# Nanobody mutations against a DUF2969 domain-containing protein

The surface covered by the nanobody ran along an exposed strand of the target, a DUF2969 domain-containing protein, and across to a neighboring helix. It offered backbone groups for hydrogen bonding, hydrophobic side chains and several glutamates.

Target sequence: MSKKLENIDIEVNELKGKNLPTWEVIIPNKKSIGLIEKVEGRYRATTSKTSNVLFANSLESSINDLLSYFTLHEK

Starting nanobody: QVQLVESGGGLVQAGGSLRLSCAASGFTTRSTYMAWFRRAPGKEREFVAAISRTGRIRYYTDSVKGRFTISRDHAKNTVSLQMNSLRPEDTAVYYCAREKKGGFPTEESDYGYWGQGTRVTVSA

Co-folded model of the target and the binder:
Amino acid sequence: MSKKLENIDIEVNELKGKNLPTWEVIIPNKKSIGLIEKVEGRYRATTSKTSNVLFANSLESSINDLLSYFTLHEK
Amino acid sequence: QVQLVESGGGLVQAGGSLRLSCAASGFTTRSTYMAWFRRAPGKEREFVAAISRTGRIRYYTDSVKGRFTISRDHAKNTVSLQMNSLRPEDTAVYYCAREKKGGFPTEESDYGYWGQGTRVTVSA
């Protein structure tokens, strides 16, 4: 089984001035892999490259979803 | 009994740096996030930064990203905040906090253990 990117340092920046609570997820080399918005008790992640939408029940799960997506579609 | 003690506050000129430290003590078998919050004169306490148990996930409020770095040392049971490129608007009392189990890392109400605070004053 491939090792997840959980060993990579992750920076999550809370963005102010948004209509919804919003976070930007950044991995090393200041690379943004997506945004996460809190929508009615769920977390909606939008991938940076393809604007795919992923839903999760927690912020940490949403971060992991973005990392997994990035790993699969990193080219 | 969990205790959090902040140190490292003081007076510094704009553009300068300070490093805050938070020593944690007491017996707890569960720990997720530790964080720094701050209260500026006349304002509500606001989230500054949080760090996961392992230190791999670090959260920042927008106004401090790129300038502040949160870190932790498991051997010393401490959390630190390196504050660089300080601005007068960073003037505040800074509080160290520890999350209650299952909380949200940036939400103040999910933190159940607080220090008494350390004052940071940034002069123009």

Residues were numbered sequentially along each chain, without an antibody numbering scheme. At the start, the binder's CDR2 and adjoining framework paired with the target strand from I10 to E14, while CDR1 and CDR3 added side-chain contacts. All structures were computational predictions, and all outcomes came from evaluating their interfaces rather than from measurement. Each candidate was compared with the incumbent, the best design up to that point.

## 1. F104Y

The binder's F104, in CDR3, rested against target W23, Y43 and L59, and tyrosine added a hydroxyl to its ring. Predicted binding was about the same, so the starting design remained the incumbent. Y104 still met target W23 and Y43 but exchanged L59 for K38, apparently an even trade.

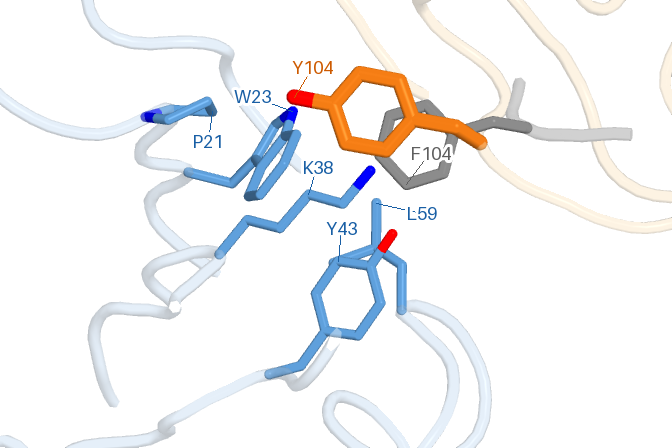
F104Y, with the old side chain in gray, the new one in orange, and target P21, W23, K38, Y43 and L59 in blue. Here and below, any dashes link polar atoms that lie close in one sampled model; the description keeps to bonds found in a majority of the models.

## 2. I57M

In CDR2, flexible methionine replaced the branched I57, which lay against target I10. This candidate ranked worse and was set aside. M57 kept I10 and also reached target I63, while binder Y33 lost its packing against target E60. These mixed changes gave no clear explanation.

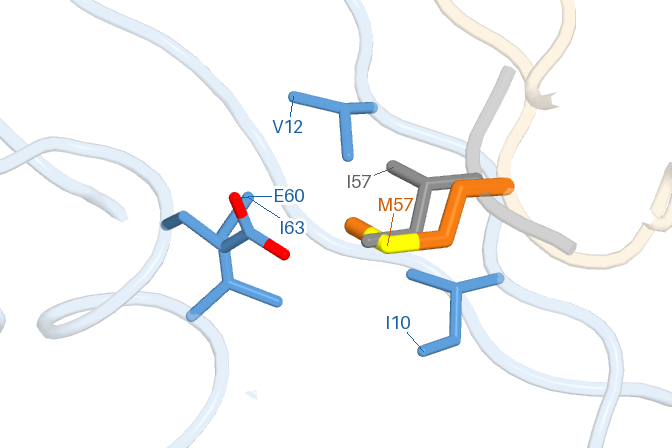
I57M beside target I10, V12, E60 and I63.

## 3. G103L

G103 in CDR3 had no lasting contact with the target. With leucine in its place, predicted affinity rose, and G103L entered the incumbent.

L103 only grazed target S58, and contacts shifted elsewhere: binder R56 gained target I8 and binder I57 gained target E60, while binder F104 left target W23 and L59. Glycine allows unusual backbone freedom, so the benefit may have come from restricting the loop's shape.

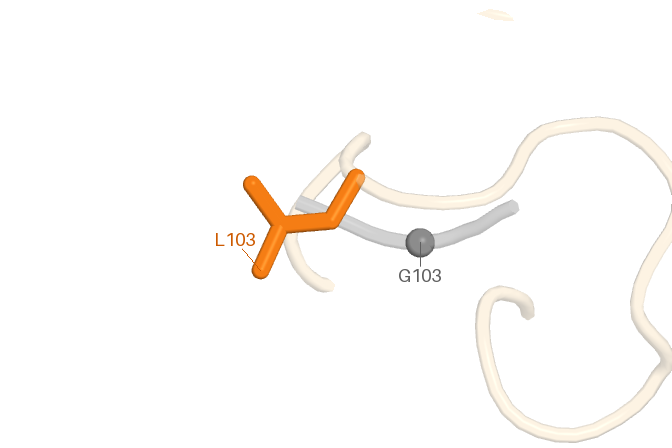
G103L, with no target residue near enough to be drawn.

## 4. Y59W

Y59 in the binder's CDR2 sat on a hydrophobic patch formed by target V12, L59 and I63. Enlarging it to tryptophan made predicted binding far weaker, and tyrosine stayed. W59 kept those partners and added target W23, but the hydrogen bond from binder Y33 to target E60 disappeared, as did some CDR2 packing. The larger ring probably displaced its neighbors.

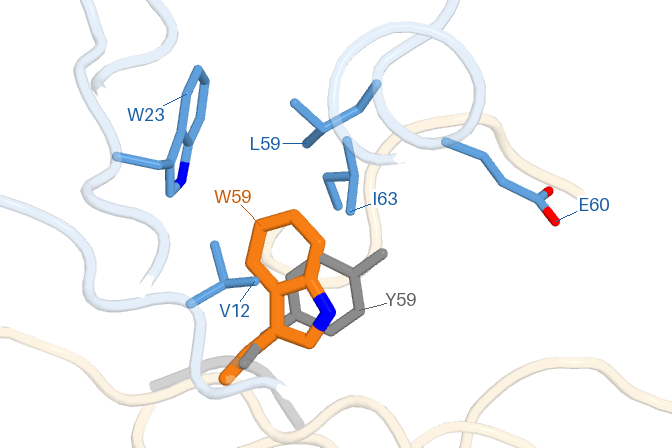
Y59W among target V12, W23, L59, E60 and I63.

## 5. F104L

In the incumbent, binder F104 touched only target Y43. A candidate with leucine there came out ahead in the prediction, making G103L+F104L the incumbent. L104 reached target W23 and L59 as well as Y43, suggesting that a smaller side chain fitted this surface more easily than a rigid ring.

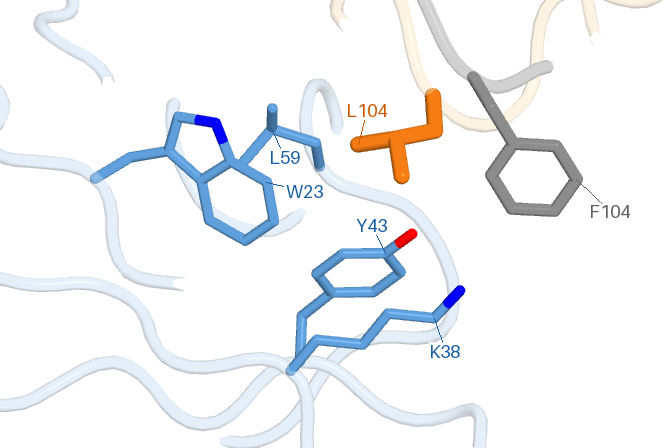
F104L with target W23, K38, Y43 and L59.

## 6. R58K

R58 in CDR2 formed backbone hydrogen bonds with target I10 and V12, and lysine preserved its positive charge. Predicted affinity fell, so arginine was retained. The strand pairing survived, but binder R56 lost its packing against target I10, and binder I57 drew away from target I63. Arginine may have helped position these neighbors.

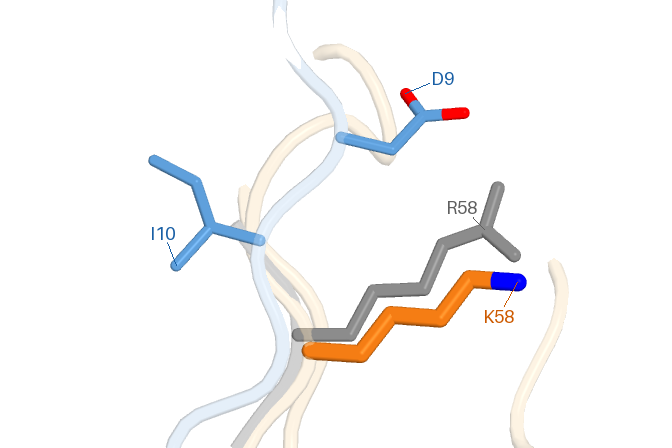
R58K alongside target D9 and I10.

## 7. L104D

Binder L104, in contact with target W23, Y43 and L59, became the smaller, negatively charged aspartate. Predicted binding was stronger, and the incumbent now carried G103L+F104D relative to the start.

D104 touched only target W23, but the backbone of binder L103 formed a hydrogen bond with that of target L59. Binder T61 also gained a hydrogen bond to target E14. A compact polar residue plausibly let CDR3 settle against the start of the target helix, where backbone groups lack partners within the helix itself.

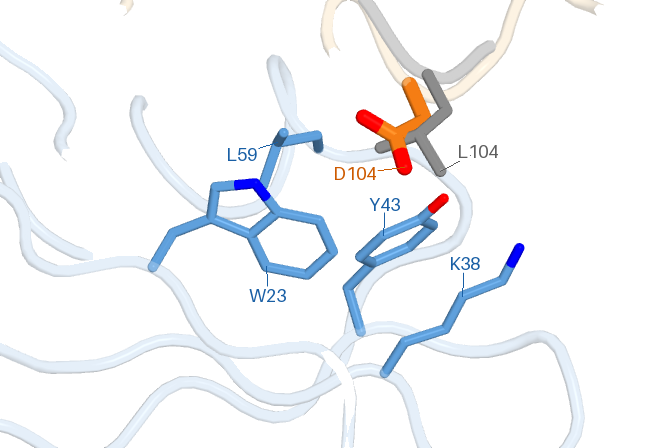
L104D near target W23, K38, Y43 and L59.

## 8. L103I

L103 in CDR3 held target L59 through its backbone, and isoleucine moved the side-chain branch closer to that backbone. The ranking hardly moved, leaving leucine in place. I103 preserved the hydrogen bond and added packing against target Y43 and S58, which seemed to count for little.

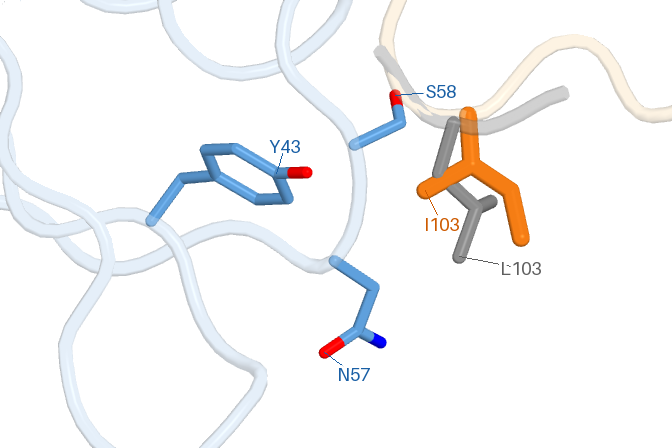
L103I beside target Y43, N57 and S58.

## 9. L103E

Glutamate put a negative charge in place of binder L103, the backbone partner of target L59. Predicted affinity held steady, and the incumbent stood. E103 made the same hydrogen bond, consistent with an interaction that did not need a hydrophobic side chain.

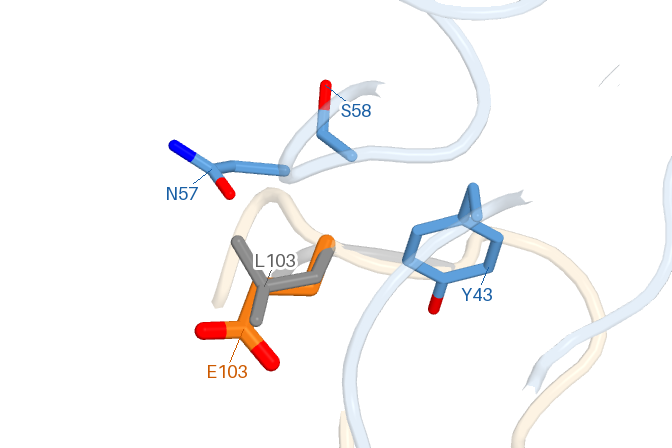
L103E with target Y43, N57 and S58.

## 10. L103A

Alanine trimmed binder L103, still bonded to the backbone of target L59, to a methyl side chain. This candidate finished level with the incumbent and was not adopted. A103 kept the bond and touched target S58. Since alanine could stand in for leucine, the earlier gain probably owed more to removing glycine than to adding bulk.

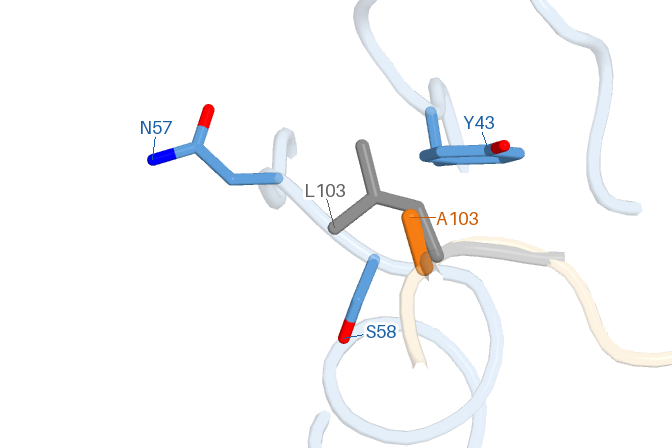
L103A near target Y43, N57 and S58.

## 11. T106L

Farther along CDR3, T106 made a hydrogen bond to target W23. Swapping it for the larger, nonpolar leucine sent predicted affinity down sharply, so threonine was kept.

L106 lay against target E14 and W23, but the hydrogen bond was gone, along with the backbone link between binder L103 and target L59. Threonine's small, hydroxyl-bearing side chain likely held the loop in a way that hydrophobic contact could not replace.

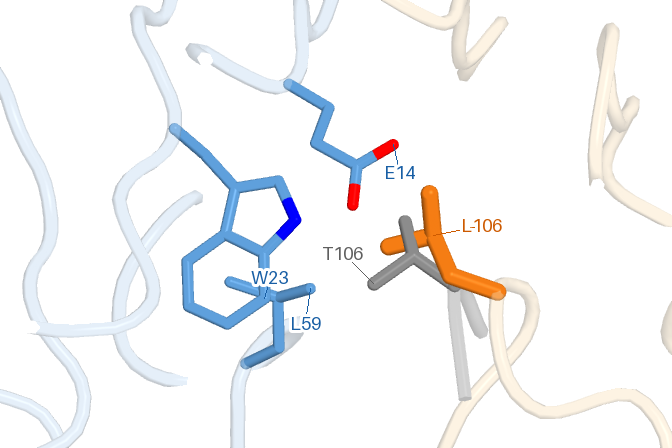
T106L among target E14, W23 and L59.

## 12. D104G

Glycine removed the side chain of binder D104, which had leaned on target W23. The candidate came out behind in the prediction and was dropped. G104 had no persistent target contact, and a new salt bridge between binder E107 and target K38 did not compensate. Lost packing, a looser loop or both may have been responsible.

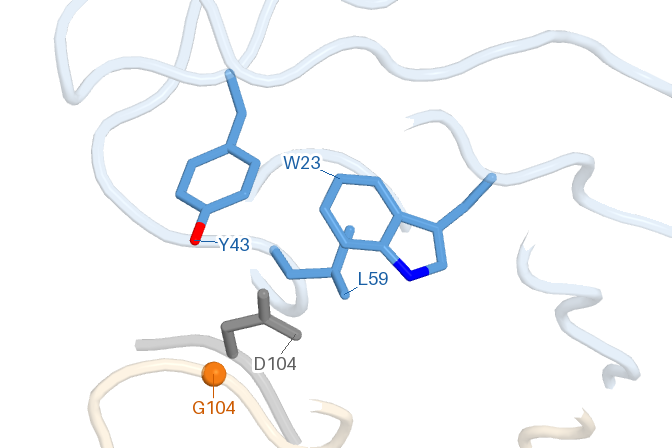
D104G beside target W23, Y43 and L59.

## 13. D104W

At the other extreme of size, tryptophan replaced binder D104 next to target W23. It ranked far worse, and aspartate remained. W104 contacted target K38 and Y43, even hydrogen bonding to the latter, yet binder L103 lost its backbone bond to target L59. The bulky ring seemed to keep the loop from seating against the helix.

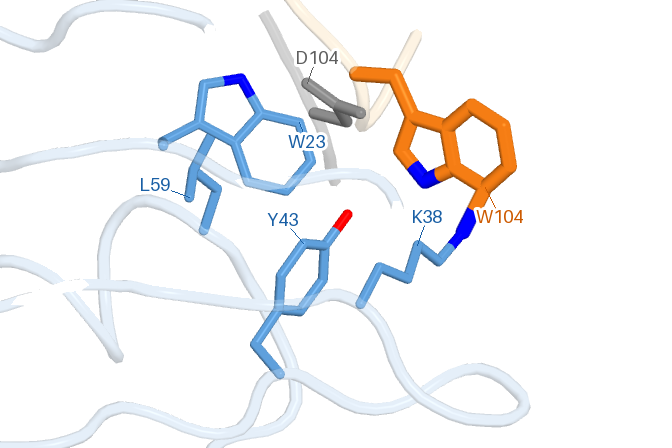
D104W with target W23, K38, Y43 and L59.

## 14. I57M

Methionine returned to CDR2 in a different setting, with binder I57 now touching target I10, E60 and I63. Predicted binding was essentially unchanged, and isoleucine stayed. M57 reproduced those contacts. The same mutation had ranked worse in the starting design, so its effect apparently depended on the surrounding interface.

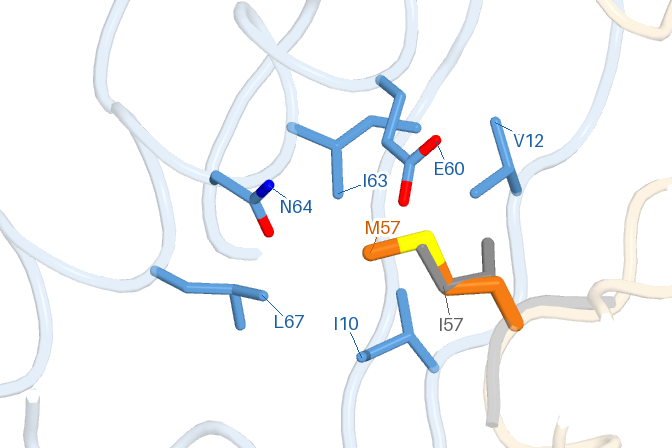
I57M among target I10, V12, E60, I63, N64 and L67.

## 15. S31L

In CDR1, the small, polar S31 had no regular partner on the target and was changed to leucine. Predicted affinity neither rose nor fell appreciably, and the incumbent carried on. L31 found no partner either, presumably leaving its added hydrophobic surface unused.

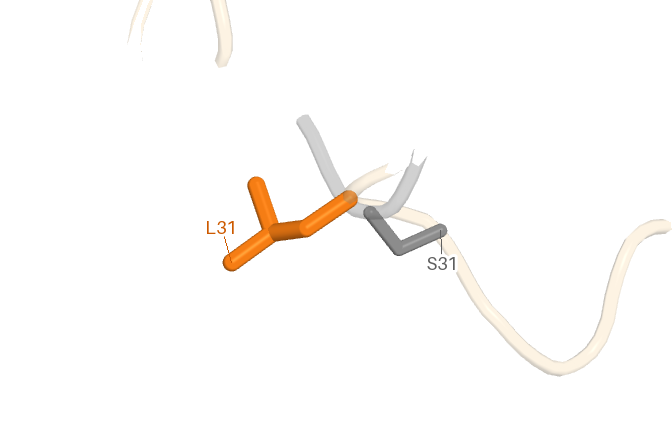
S31L, with no target residue within drawing distance.

## 16. Y33D

Y33 in CDR1 both lay against target E60 and hydrogen bonded to it. With aspartate there, the candidate ranked about the same and was not carried forward. D33 gave up those interactions and placed a negative charge near E60. Like charges repel, so the contacts did not explain the absence of a penalty.

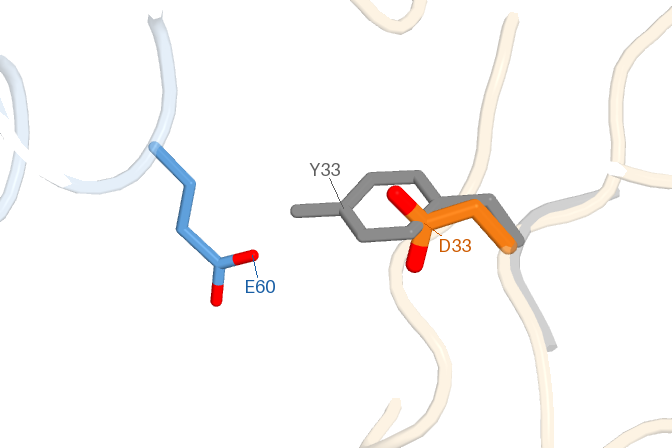
Y33D facing target E60.

## 17. T32H

The neighboring binder residue, T32, made no sustained contact with the target and became histidine. The prediction showed no clear difference, so threonine remained. H32 also stayed off the target. Binder R56 picked up contacts with target E6 and N7, with no evident benefit.

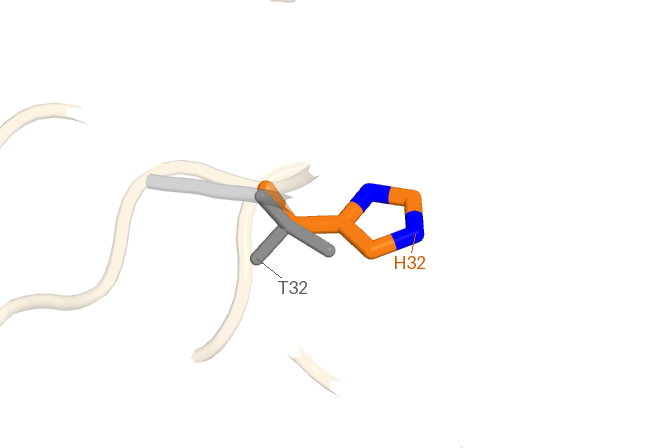
T32H, with no target residue close enough to appear.

## 18. D104Y

Tyrosine introduced a ring with a polar tip in place of binder D104, which rested on target W23. Predicted binding was much weaker, and the incumbent held. Y104 touched target Y43 instead, and the hydrogen bonds from binder L103 to target L59 and from binder T61 to target E14 were lost. As with tryptophan, aromatic bulk probably obstructed the loop's approach.

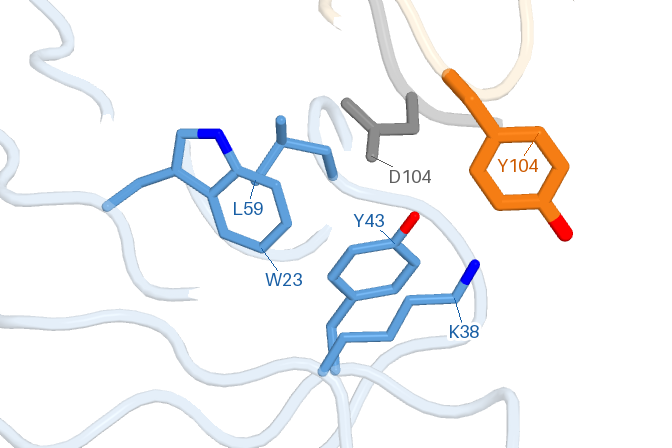
D104Y near target W23, K38, Y43 and L59.

## 19. Y33L

Leucine removed the ring and hydroxyl of binder Y33, which had packed against and hydrogen bonded to target E60. The candidate came out even in the prediction, and tyrosine was kept. L33 had no stable target contact, although binder D104 gained a hydrogen bond to target Y43 and binder T106 gained packing against target E14 and W23. Together with Y33D, this suggested that the tyrosine's contacts were dispensable.

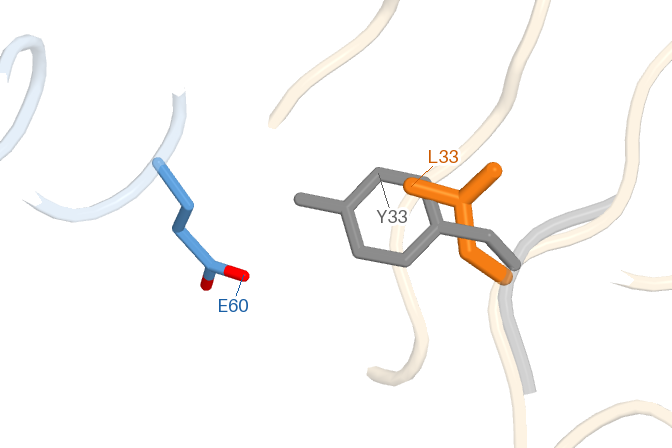
Y33L beside target E60.

## What the predictions favored

The best design overall was G103L+F104D, from candidate 7. It ranked far better than the start, and its interface was predicted with confidence.

Final nanobody: QVQLVESGGGLVQAGGSLRLSCAASGFTTRSTYMAWFRRAPGKEREFVAAISRTGRIRYYTDSVKGRFTISRDHAKNTVSLQMNSLRPEDTAVYYCAREKKGLDPTEESDYGYWGQGTRVTVSA

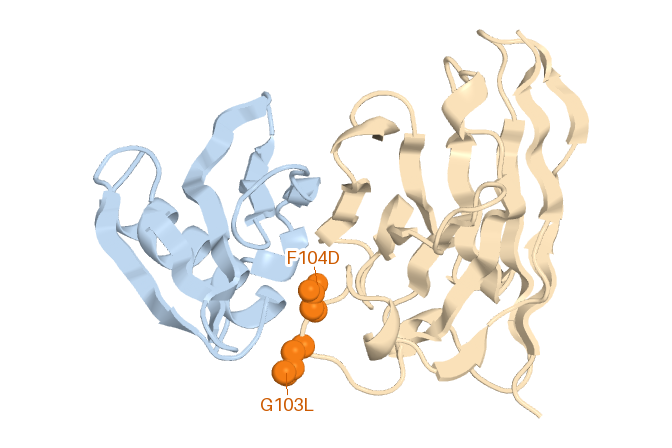
The final complex, with the target in pale blue, the binder in pale orange, and the side chains of G103L+F104D as orange spheres.

The predictions favored a binder that paired with the target strand from I10 to E14 through the backbones of its R56, R58, Y60 and D62. Side chains mattered along this stretch too: arginine was preferred to lysine at binder position 58, and isoleucine matched or beat methionine at 57. At binder position 59, tyrosine suited the patch of target V12, L59 and I63 far better than tryptophan.

In CDR3, they favored a backbone hydrogen bond from position 103 to target L59, with leucine, isoleucine, glutamate and alanine serving about equally. Position 104 did best with a compact side chain against target W23, aspartate above all, and 106 with a threonine hydrogen bonded to that same residue. CDR1 tolerated every mutation tried.

The choices to avoid in the binder were glycine at 103 or 104, aromatic rings at 104, tryptophan at 59 and leucine at 106. On this surface, predicted binding was stronger when side chains left room for the backbones to meet.